The target is the DNA mimic protein DMP19 C-terminal domain-containing protein from Paenibacillus.

Target sequence: MLEQVSDSKRYKGEIKIIFSKDYIFQRYDTDREKISEMLIAMSRNNRTFESLNESERTLSLACRLDGEIGNGGLSQYFLNSEGVYIEETIKCLQSLNAHEHRKIFDQASTAYLSNEDEETKYKYWSDLTEKYDRIDYNLIYKLLIEFVRNHWNDFE

Starting binder, a nanobody numbered sequentially: QVQLQESGGGLVQAGGSLRLSCAASGYTFSTSTMGWYRQAPGKEREFVAAISFFGSIHYADSVKGRFTISRDNAKNTVYLQMNSLKPEDTAVYYCAAYDTTGPVKVYWGQGTQVTVSS

Predicted complex (target, then binder):
Amino acid sequence: MLEQVSDSKRYKGEIKIIFSKDYIFQRYDTDREKISEMLIAMSRNNRTFESLNESERTLSLACRLDGEIGNGGLSQYFLNSEGVYIEETIKCLQSLNAHEHRKIFDQASTAYLSNEDEETKYKYWSDLTEKYDRIDYNLIYKLLIEFVRNHWNDFE
Amino acid sequence: QVQLQESGGGLVQAGGSLRLSCAASGYTFSTSTMGWYRQAPGKEREFVAAISFFGSIHYADSVKGRFTISRDNAKNTVYLQMNSLKPEDTAVYYCAAYDTTGPVKVYWGQGTQVTVSS
């Protein structure tokens, strides 16, 4: 039966299902699952970061930061990002009211901008990563959910 | 176009103090980090200190406890208070402003000479 056709689009003879925000929030139970599915929906149709609106970029940047730190710490974040969008990431964390995350990222970014050797920066980032890891690991996702609800019309 | 104007350099005896200033104009970054570098003759330019718009500070180990960076965001001005100066601090001091809206770009001032005599 075609009960889910309203959430689907046809592309070159294939049917792709693009979940709406309403479907995602109804179907998934945890904050992490909801945000993860929102990110997947935002990335479909080969959308680039530059095509995202400000609210969509907030989810993208915050989740990139949190995911990279969780996988390999602040050193991995800076290795992979190469410092791109430092300013916008700080602003996103402010918009989320993620004050501890923002403070730590601001400190780490200030050190990144120095031309000190990598060993010196890695030691500093390791200490900051430990501080980041002491934050309740669910907090940023709770704040992202609040952000999405407050900016509901910016999401599809 | 970014313009950085350093001031406050000069000649001082070892153990003395100087205060450097750097005013940024011509281009407004939303939340720029600013900093100080120095270059002695025949050496590479080295990091001294940086301060973010939000007040996060990072110092090179060689100046910790002797130098203090601060900023006045209303004036887009950064300061470097240099105390307990040593002959090894002799260098041209450069103000830096960072554009971090995309890939990092650094803008440099003209430099101000600091000479510390023994």

All structures and outcomes here are computed predictions, not measurements.

## Design 1

Ser56→Arg/Val104→Leu enlarges two binder residues. Ser56, in CDR2, hydrogen-bonds to target Asp106 and touches Gln107; Val104, in CDR3, rests on target Gly83 and Leu113. The result is likely a far poorer binder than the start, which remains the working design. No reliable pose emerges, and either replacement could be responsible.

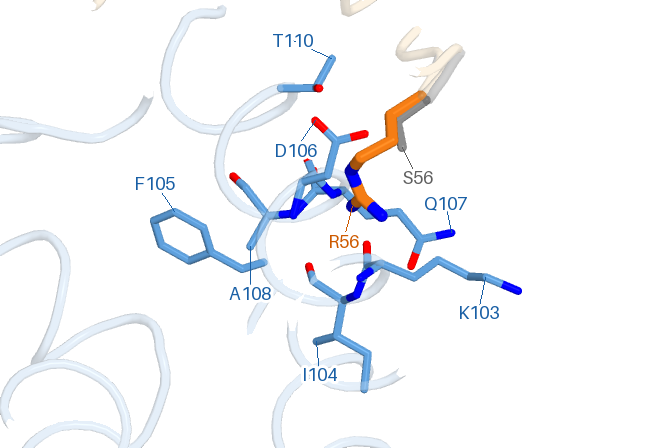
Ser56→Arg overlaid on the earlier pose near target Asp106 and Gln107, with the old side chain gray, the new orange and target residues blue. Each close-up shows one of several predicted models, with close polar atoms joined by dashes; some don't hold up in repeat predictions, and the text doesn't count them.

## Design 2

Thr31→Lys/Phe54→Leu/His58→Leu/Val104→Asn spans all three binder loops. Thr31 hydrogen-bonds to target Glu87, and Phe54 lies against target Ile90, Gln94 and Asp106. His58 meets target Ala111, Glu116 and Tyr124, while Val104 touches target Gly83 and Leu113. The set is expected to weaken the complex greatly. Without a dependable pose, the cause stays open.

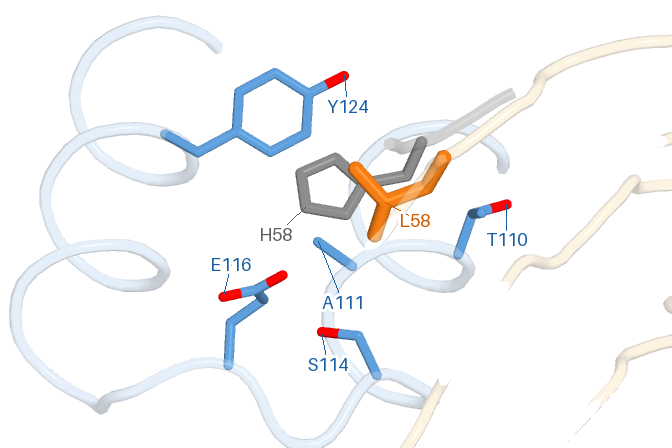
His58→Leu near target Ala111, Glu116 and Tyr124.

## Design 3

Ile57→Thr/His58→Arg alters CDR2, where Ile57 grazes target Thr110 and His58 hydrogen-bonds to target Glu116. Predicted affinity is compromised. Arg58 forms a salt bridge with that glutamate, but the pose shifts: binder Ser56 loses its packing, and Thr100 its backbone hydrogen bond to target Glu87. These losses may outweigh the charge pairing.

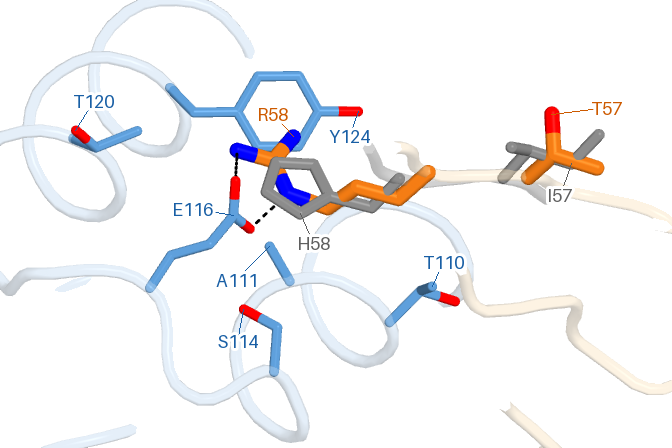
Ile57→Thr/His58→Arg near target Thr110, Glu116 and Tyr124.

## Design 4

Phe54→Val/His58→Tyr shrinks the binder residue on target Ile90 and enlarges the one beside target Glu116. Computed binding moves sharply downward. No convincing pose is found, so contacts cannot separate the two replacements.

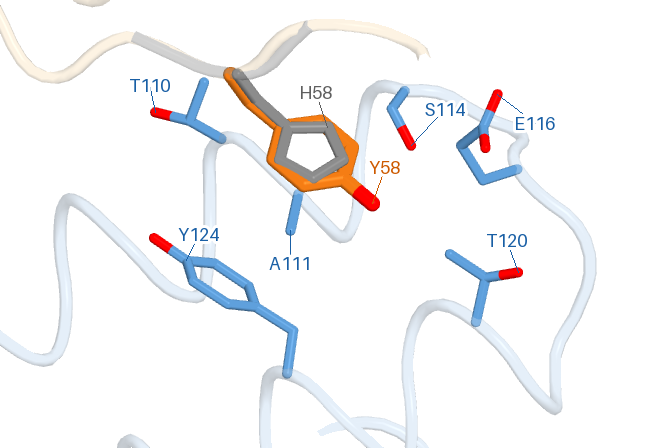
His58→Tyr near target Ala111, Glu116 and Tyr124.

## Design 5

Ala50→Glu/Thr101→His changes two light contacts: binder Ala50 brushes target Thr110, and binder Thr101 skims target Tyr85 and Glu87. This is likely a much poorer binder than the working design. Its placement is uncertain; burying a charge at position 50 is one possible cost.

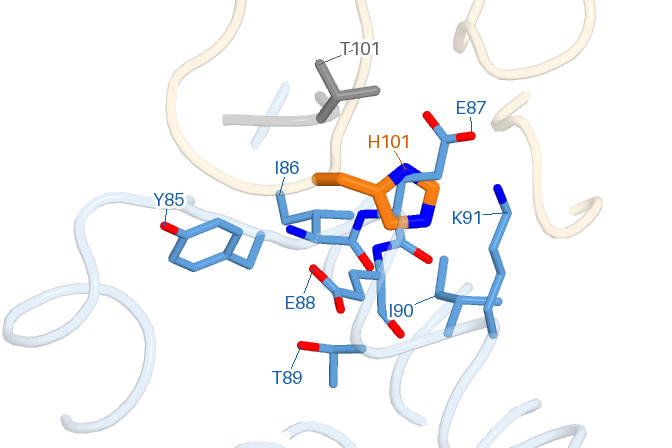
Thr101→His overlaid on the earlier pose near target Tyr85, Glu87 and Glu88.

## Design 6

Thr100→His/Thr101→Arg alters CDR3. Thr100 sits on target Ile86 and Leu113 and bonds backbone to backbone with Glu87, which binder Thr101 grazes. The pair is expected to weaken the complex. His100 keeps the backbone bond but leaves target Leu113, and both new residues touch target Glu87. Binder Tyr98 loses its hydrogen bond and Pro103 its packing, suggesting that the added bulk unsettles the loop.

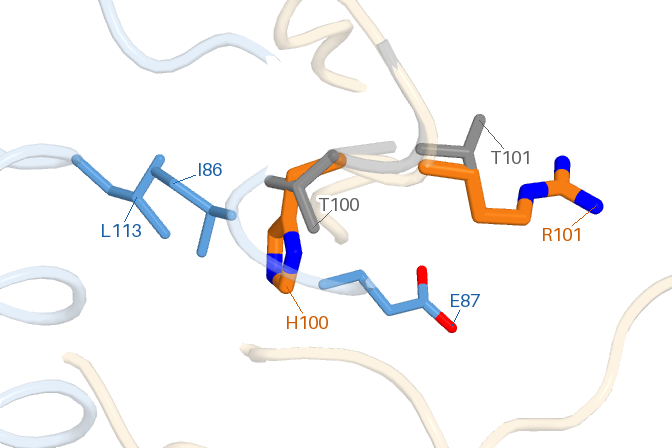
Thr100→His/Thr101→Arg near target Ile86, Glu87 and Leu113.

## Design 7

Thr101→Asp changes only the binder residue skimming target Tyr85 and Glu87. Predicted affinity is severely compromised, with no trustworthy pose. Repulsion from target Glu87 and Glu88 is a plausible reason: even a lightly touching residue feels nearby charge.

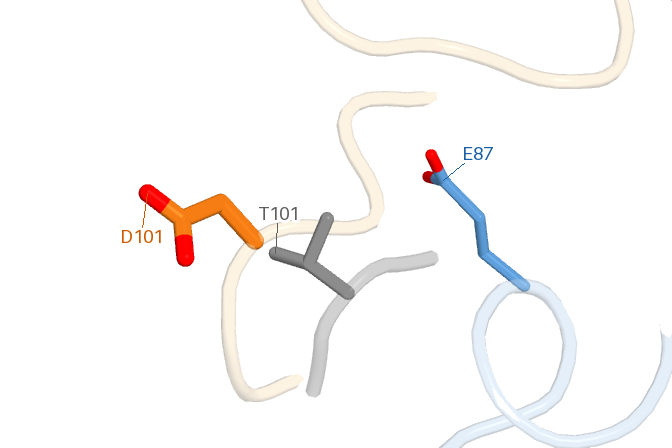
Thr101→Asp overlaid on the earlier pose beside target Glu87.

## Design 8

Ser30→Arg/Thr33→Gln/Ser52→Arg/Ser56→Ile enlarges residues in CDR1 and CDR2. Ser30 has no lasting contact, Thr33 touches target Leu113, and Ser52 and Ser56 hydrogen-bond to target Asp106. Computed binding falls steeply, and the pose is unresolved. Losing the small hydroxyl donors around that aspartate may contribute, though nothing is isolated.

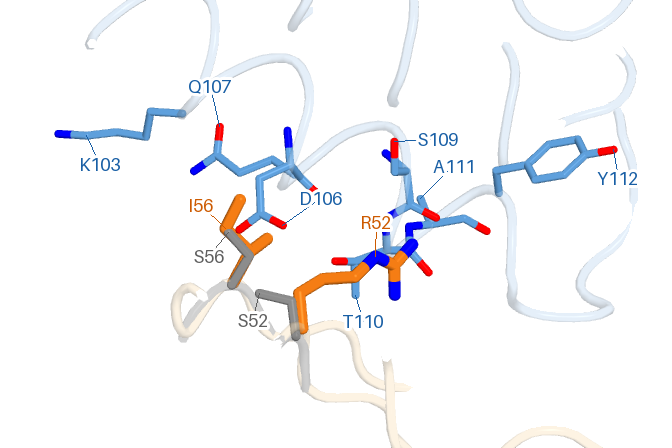
Ser52→Arg/Ser56→Ile overlaid on the earlier pose near target Asp106, Gln107 and Thr110.

## Design 9

Thr31→Val/Ser56→Arg replaces binder residues that hydrogen-bond to target Glu87 and Asp106, respectively. This is likely a far poorer binder, again without a reliable pose. Arg56, shared with Design 1, may be too large for the serine's place.

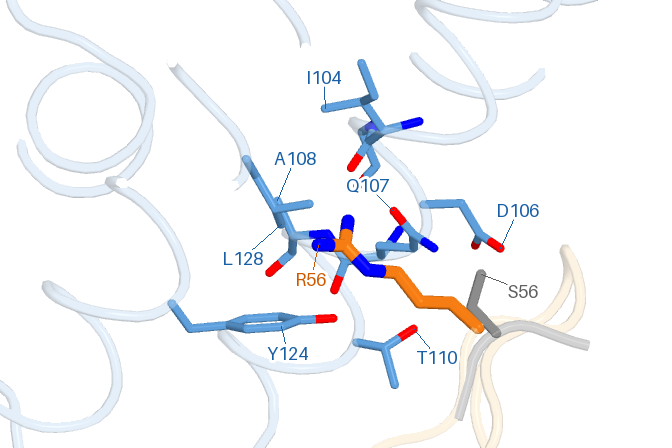
Ser56→Arg overlaid on the earlier pose near target Asp106, Gln107 and Thr110.

## Design 10

Thr31→Val alone swaps a CDR1 hydroxyl, bonded to target Glu87, for a methyl group. The complex is expected to stay about as strong, and the working design stands. Val31 makes no persistent contact, and binder Pro103 leaves target Val84. The hydrogen bond appears dispensable, which points to Arg56 as the trouble in Design 9.

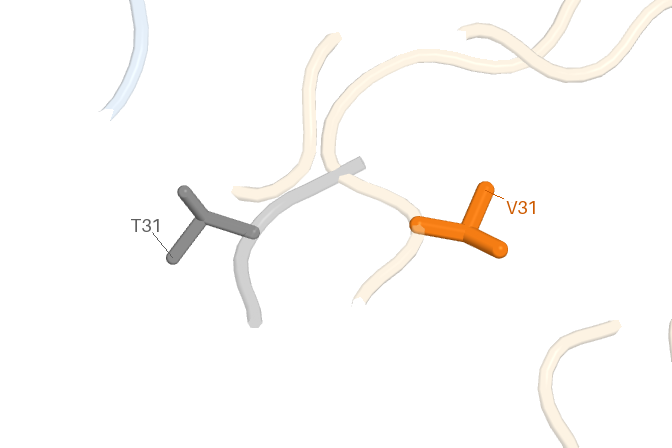
Thr31→Val, with the old binder overlaid on the new pose and no target residue close enough to draw.

## Design 11

Phe54→Arg/Pro103→Leu replaces the CDR2 ring lying on target Ile90, Gln94 and Asp106, and the CDR3 proline on target Val84. Predicted affinity is badly compromised. With no settled pose, the contacts offer no explanation.

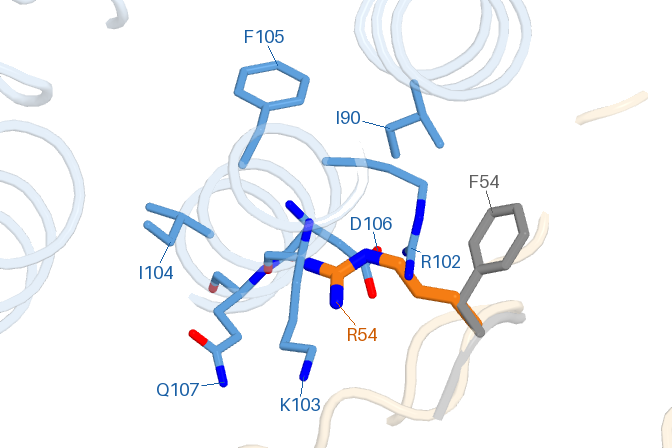
Phe54→Arg overlaid on the earlier pose near target Ile90, Arg102 and Asp106.

## Design 12

Ser30→Tyr puts a ring at a CDR1 position with no regular target contact. Computed binding moves downward. Tyr30 reaches target Lys91, but this added contact does not explain the decline.

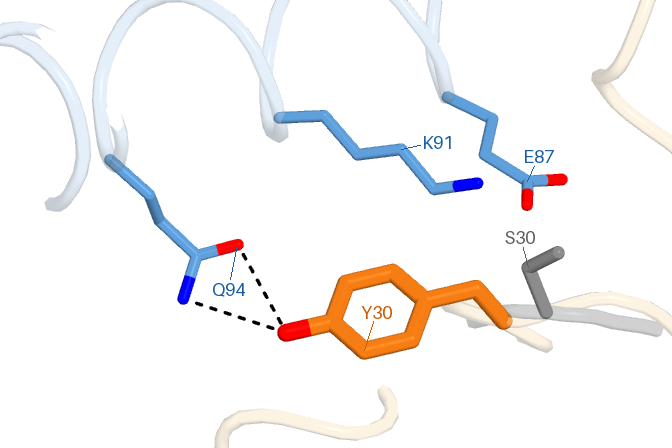
Ser30→Tyr near target Glu87, Lys91 and Gln94.

## Design 13

Ala50→Ile enlarges the CDR2 residue brushing target Thr110. This is predicted to be a better binder and becomes the working design. Ile50 presses against target Thr110, Leu113 and Ser114, probably filling with nonpolar bulk a gap that alanine leaves open.

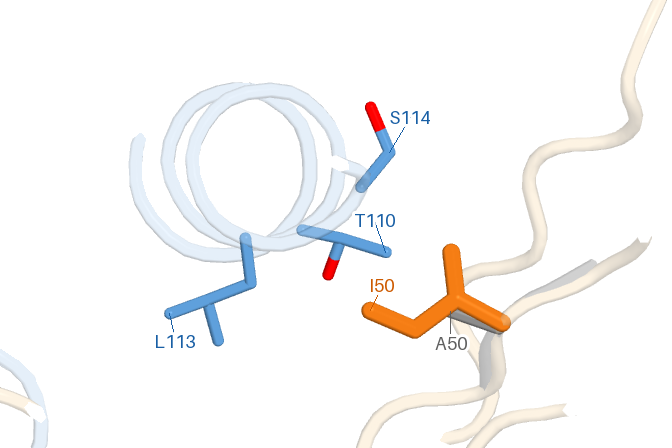
Ala50→Ile near target Thr110, Leu113 and Ser114.

## Design 14

His58→Gly removes the binder side chain that hydrogen-bonds to target Glu116. It is expected to weaken the complex greatly. The binder takes a different pose, with Gly58 just grazing target Ser36, which suggests that the ring helps set its orientation.

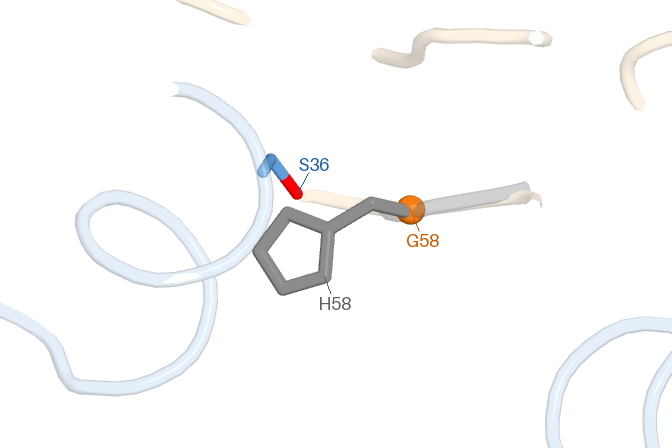
His58→Gly near target Ser36, with the old binder overlaid on the new pose.

## Design 15

Thr100→His, now alone, replaces the CDR3 residue seated on target Ile86 and Leu113. Predicted affinity is severely compromised, and no dependable pose appears. Together with Design 6, this suggests that a ring fits poorly where the binder and target backbones meet.

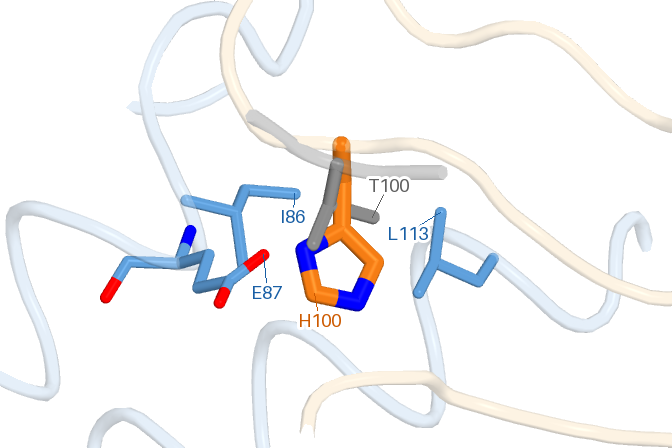
Thr100→His near target Ile86, Glu87 and Leu113.

## Design 16

Thr33→Phe/Tyr98→Ser/Pro103→Val/Val104→Ile reshapes CDR1 and CDR3. Thr33, Tyr98 and Val104 touch target Leu113, with Tyr98 also hydrogen-bonding to its backbone; Pro103 rests on target Val84. Computed binding hardly moves, and the working design stays. Phe33 spreads over target Ile86, Ser109, Thr110 and Leu113, Ile104 adds target Gly83 and Tyr112, and the backbone of binder Gly102 bonds to target Glu88. Ser98 and Val103 keep only faint contacts, so gains and losses may cancel.

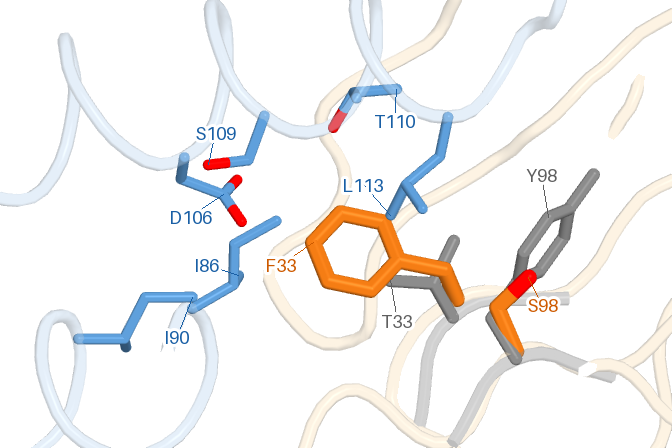
Thr33→Phe/Tyr98→Ser near target Ile86, Ser109, Thr110 and Leu113.

## Design 17

His58→Tyr/Tyr98→Phe changes binder rings that hydrogen-bond to target Glu116 and the Leu113 backbone, respectively. The prediction is a better binder, and both replacements join Ile50 in the working design. Tyr58 lies against target Ala111, Ser114, Glu116 and Tyr124; Phe98 stays on target Leu113 without the hydrogen bond. Broader packing may help, though neither replacement is isolated. Tyr58 also appears in Design 4, so its value may depend on the accompanying residues.

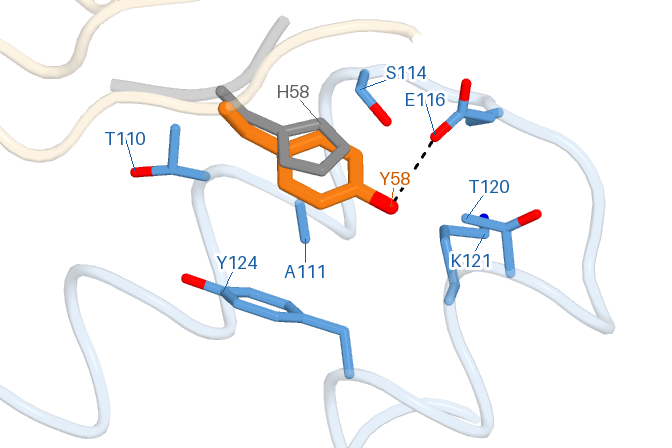
His58→Tyr near target Ala111, Ser114, Glu116 and Tyr124.

## Design 18

Phe54→Ala/Phe98→His/Asp99→Arg/Thr101→Ser alters CDR2 and CDR3. Phe54 covers target Ile90, Gln94 and Asp106, and Phe98 touches target Leu113. Asp99 sits near the like-charged target Glu87, which Thr101 skims. The set is expected to strengthen the complex, and all four are kept.

His98 restores the hydrogen bond to the target Leu113 backbone, and Ser101 bonds to target Glu88. Arg99 makes no lasting contact but may relieve repulsion. Ala54 touches little, while neighboring binder Phe53 now meets target Glu87 and Ile90. Binder Ser52 gains contact with target Thr110, and binder Thr31 loses its hydrogen bond. No single replacement can take the credit.

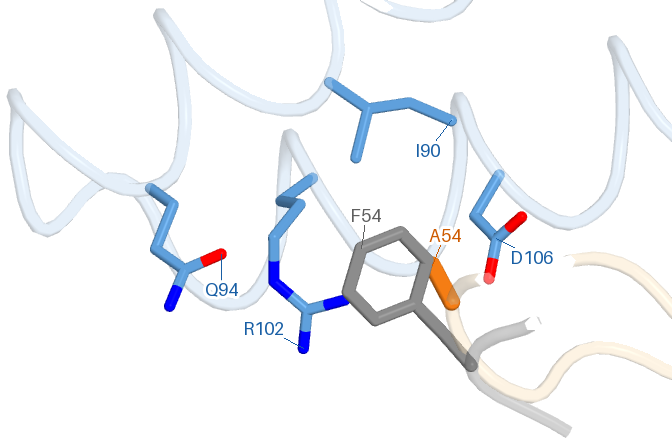
Phe54→Ala near target Ile90, Gln94, Arg102 and Asp106.

## What the predictions favor

Design 18 is the best overall, predicted to bind far better than the start, and its interface is confidently modelled. It carries Ala50→Ile/Phe54→Ala/His58→Tyr/Tyr98→His/Asp99→Arg/Thr101→Ser.

Final sequence: QVQLQESGGGLVQAGGSLRLSCAASGYTFSTSTMGWYRQAPGKEREFVAIISFAGSIYYADSVKGRFTISRDNAKNTVYLQMNSLKPEDTAVYYCAAHRTSGPVKVYWGQGTQVTVSS

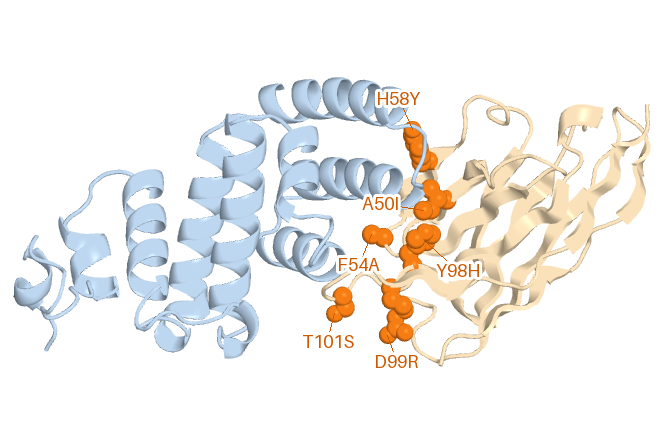
The final complex, with the target pale blue, the binder pale orange and side chains that differ from the start as orange spheres.

The predictions favor a binder that surrounds target Leu113. Binder Thr33, Ile50, Thr100 and Val104 pack against it, while His98 and framework Tyr37 hydrogen-bond to its backbone. Nonpolar bulk at binder position 50 is the only gain shown by a single replacement.

Around this center, they favor small hydroxyl side chains at binder positions 52 and 56, facing target Asp106, and a polar aromatic ring at 58, beside target Glu116 and Tyr124. In CDR3, a compact threonine at 100 and a small neutral hydrogen-bond donor at 101 suit the close approach to target Ile86, Glu87 and Glu88. The hydroxyl at binder position 31 seems optional, as does the ring at 54 in the final combination.

The predictions argue against aspartate at binder position 101, histidine at 100, glycine at 58 and tyrosine at 30. Less directly, because these appear only in combinations, they also discourage bulky residues at 52 and 56 and a negative charge at 50.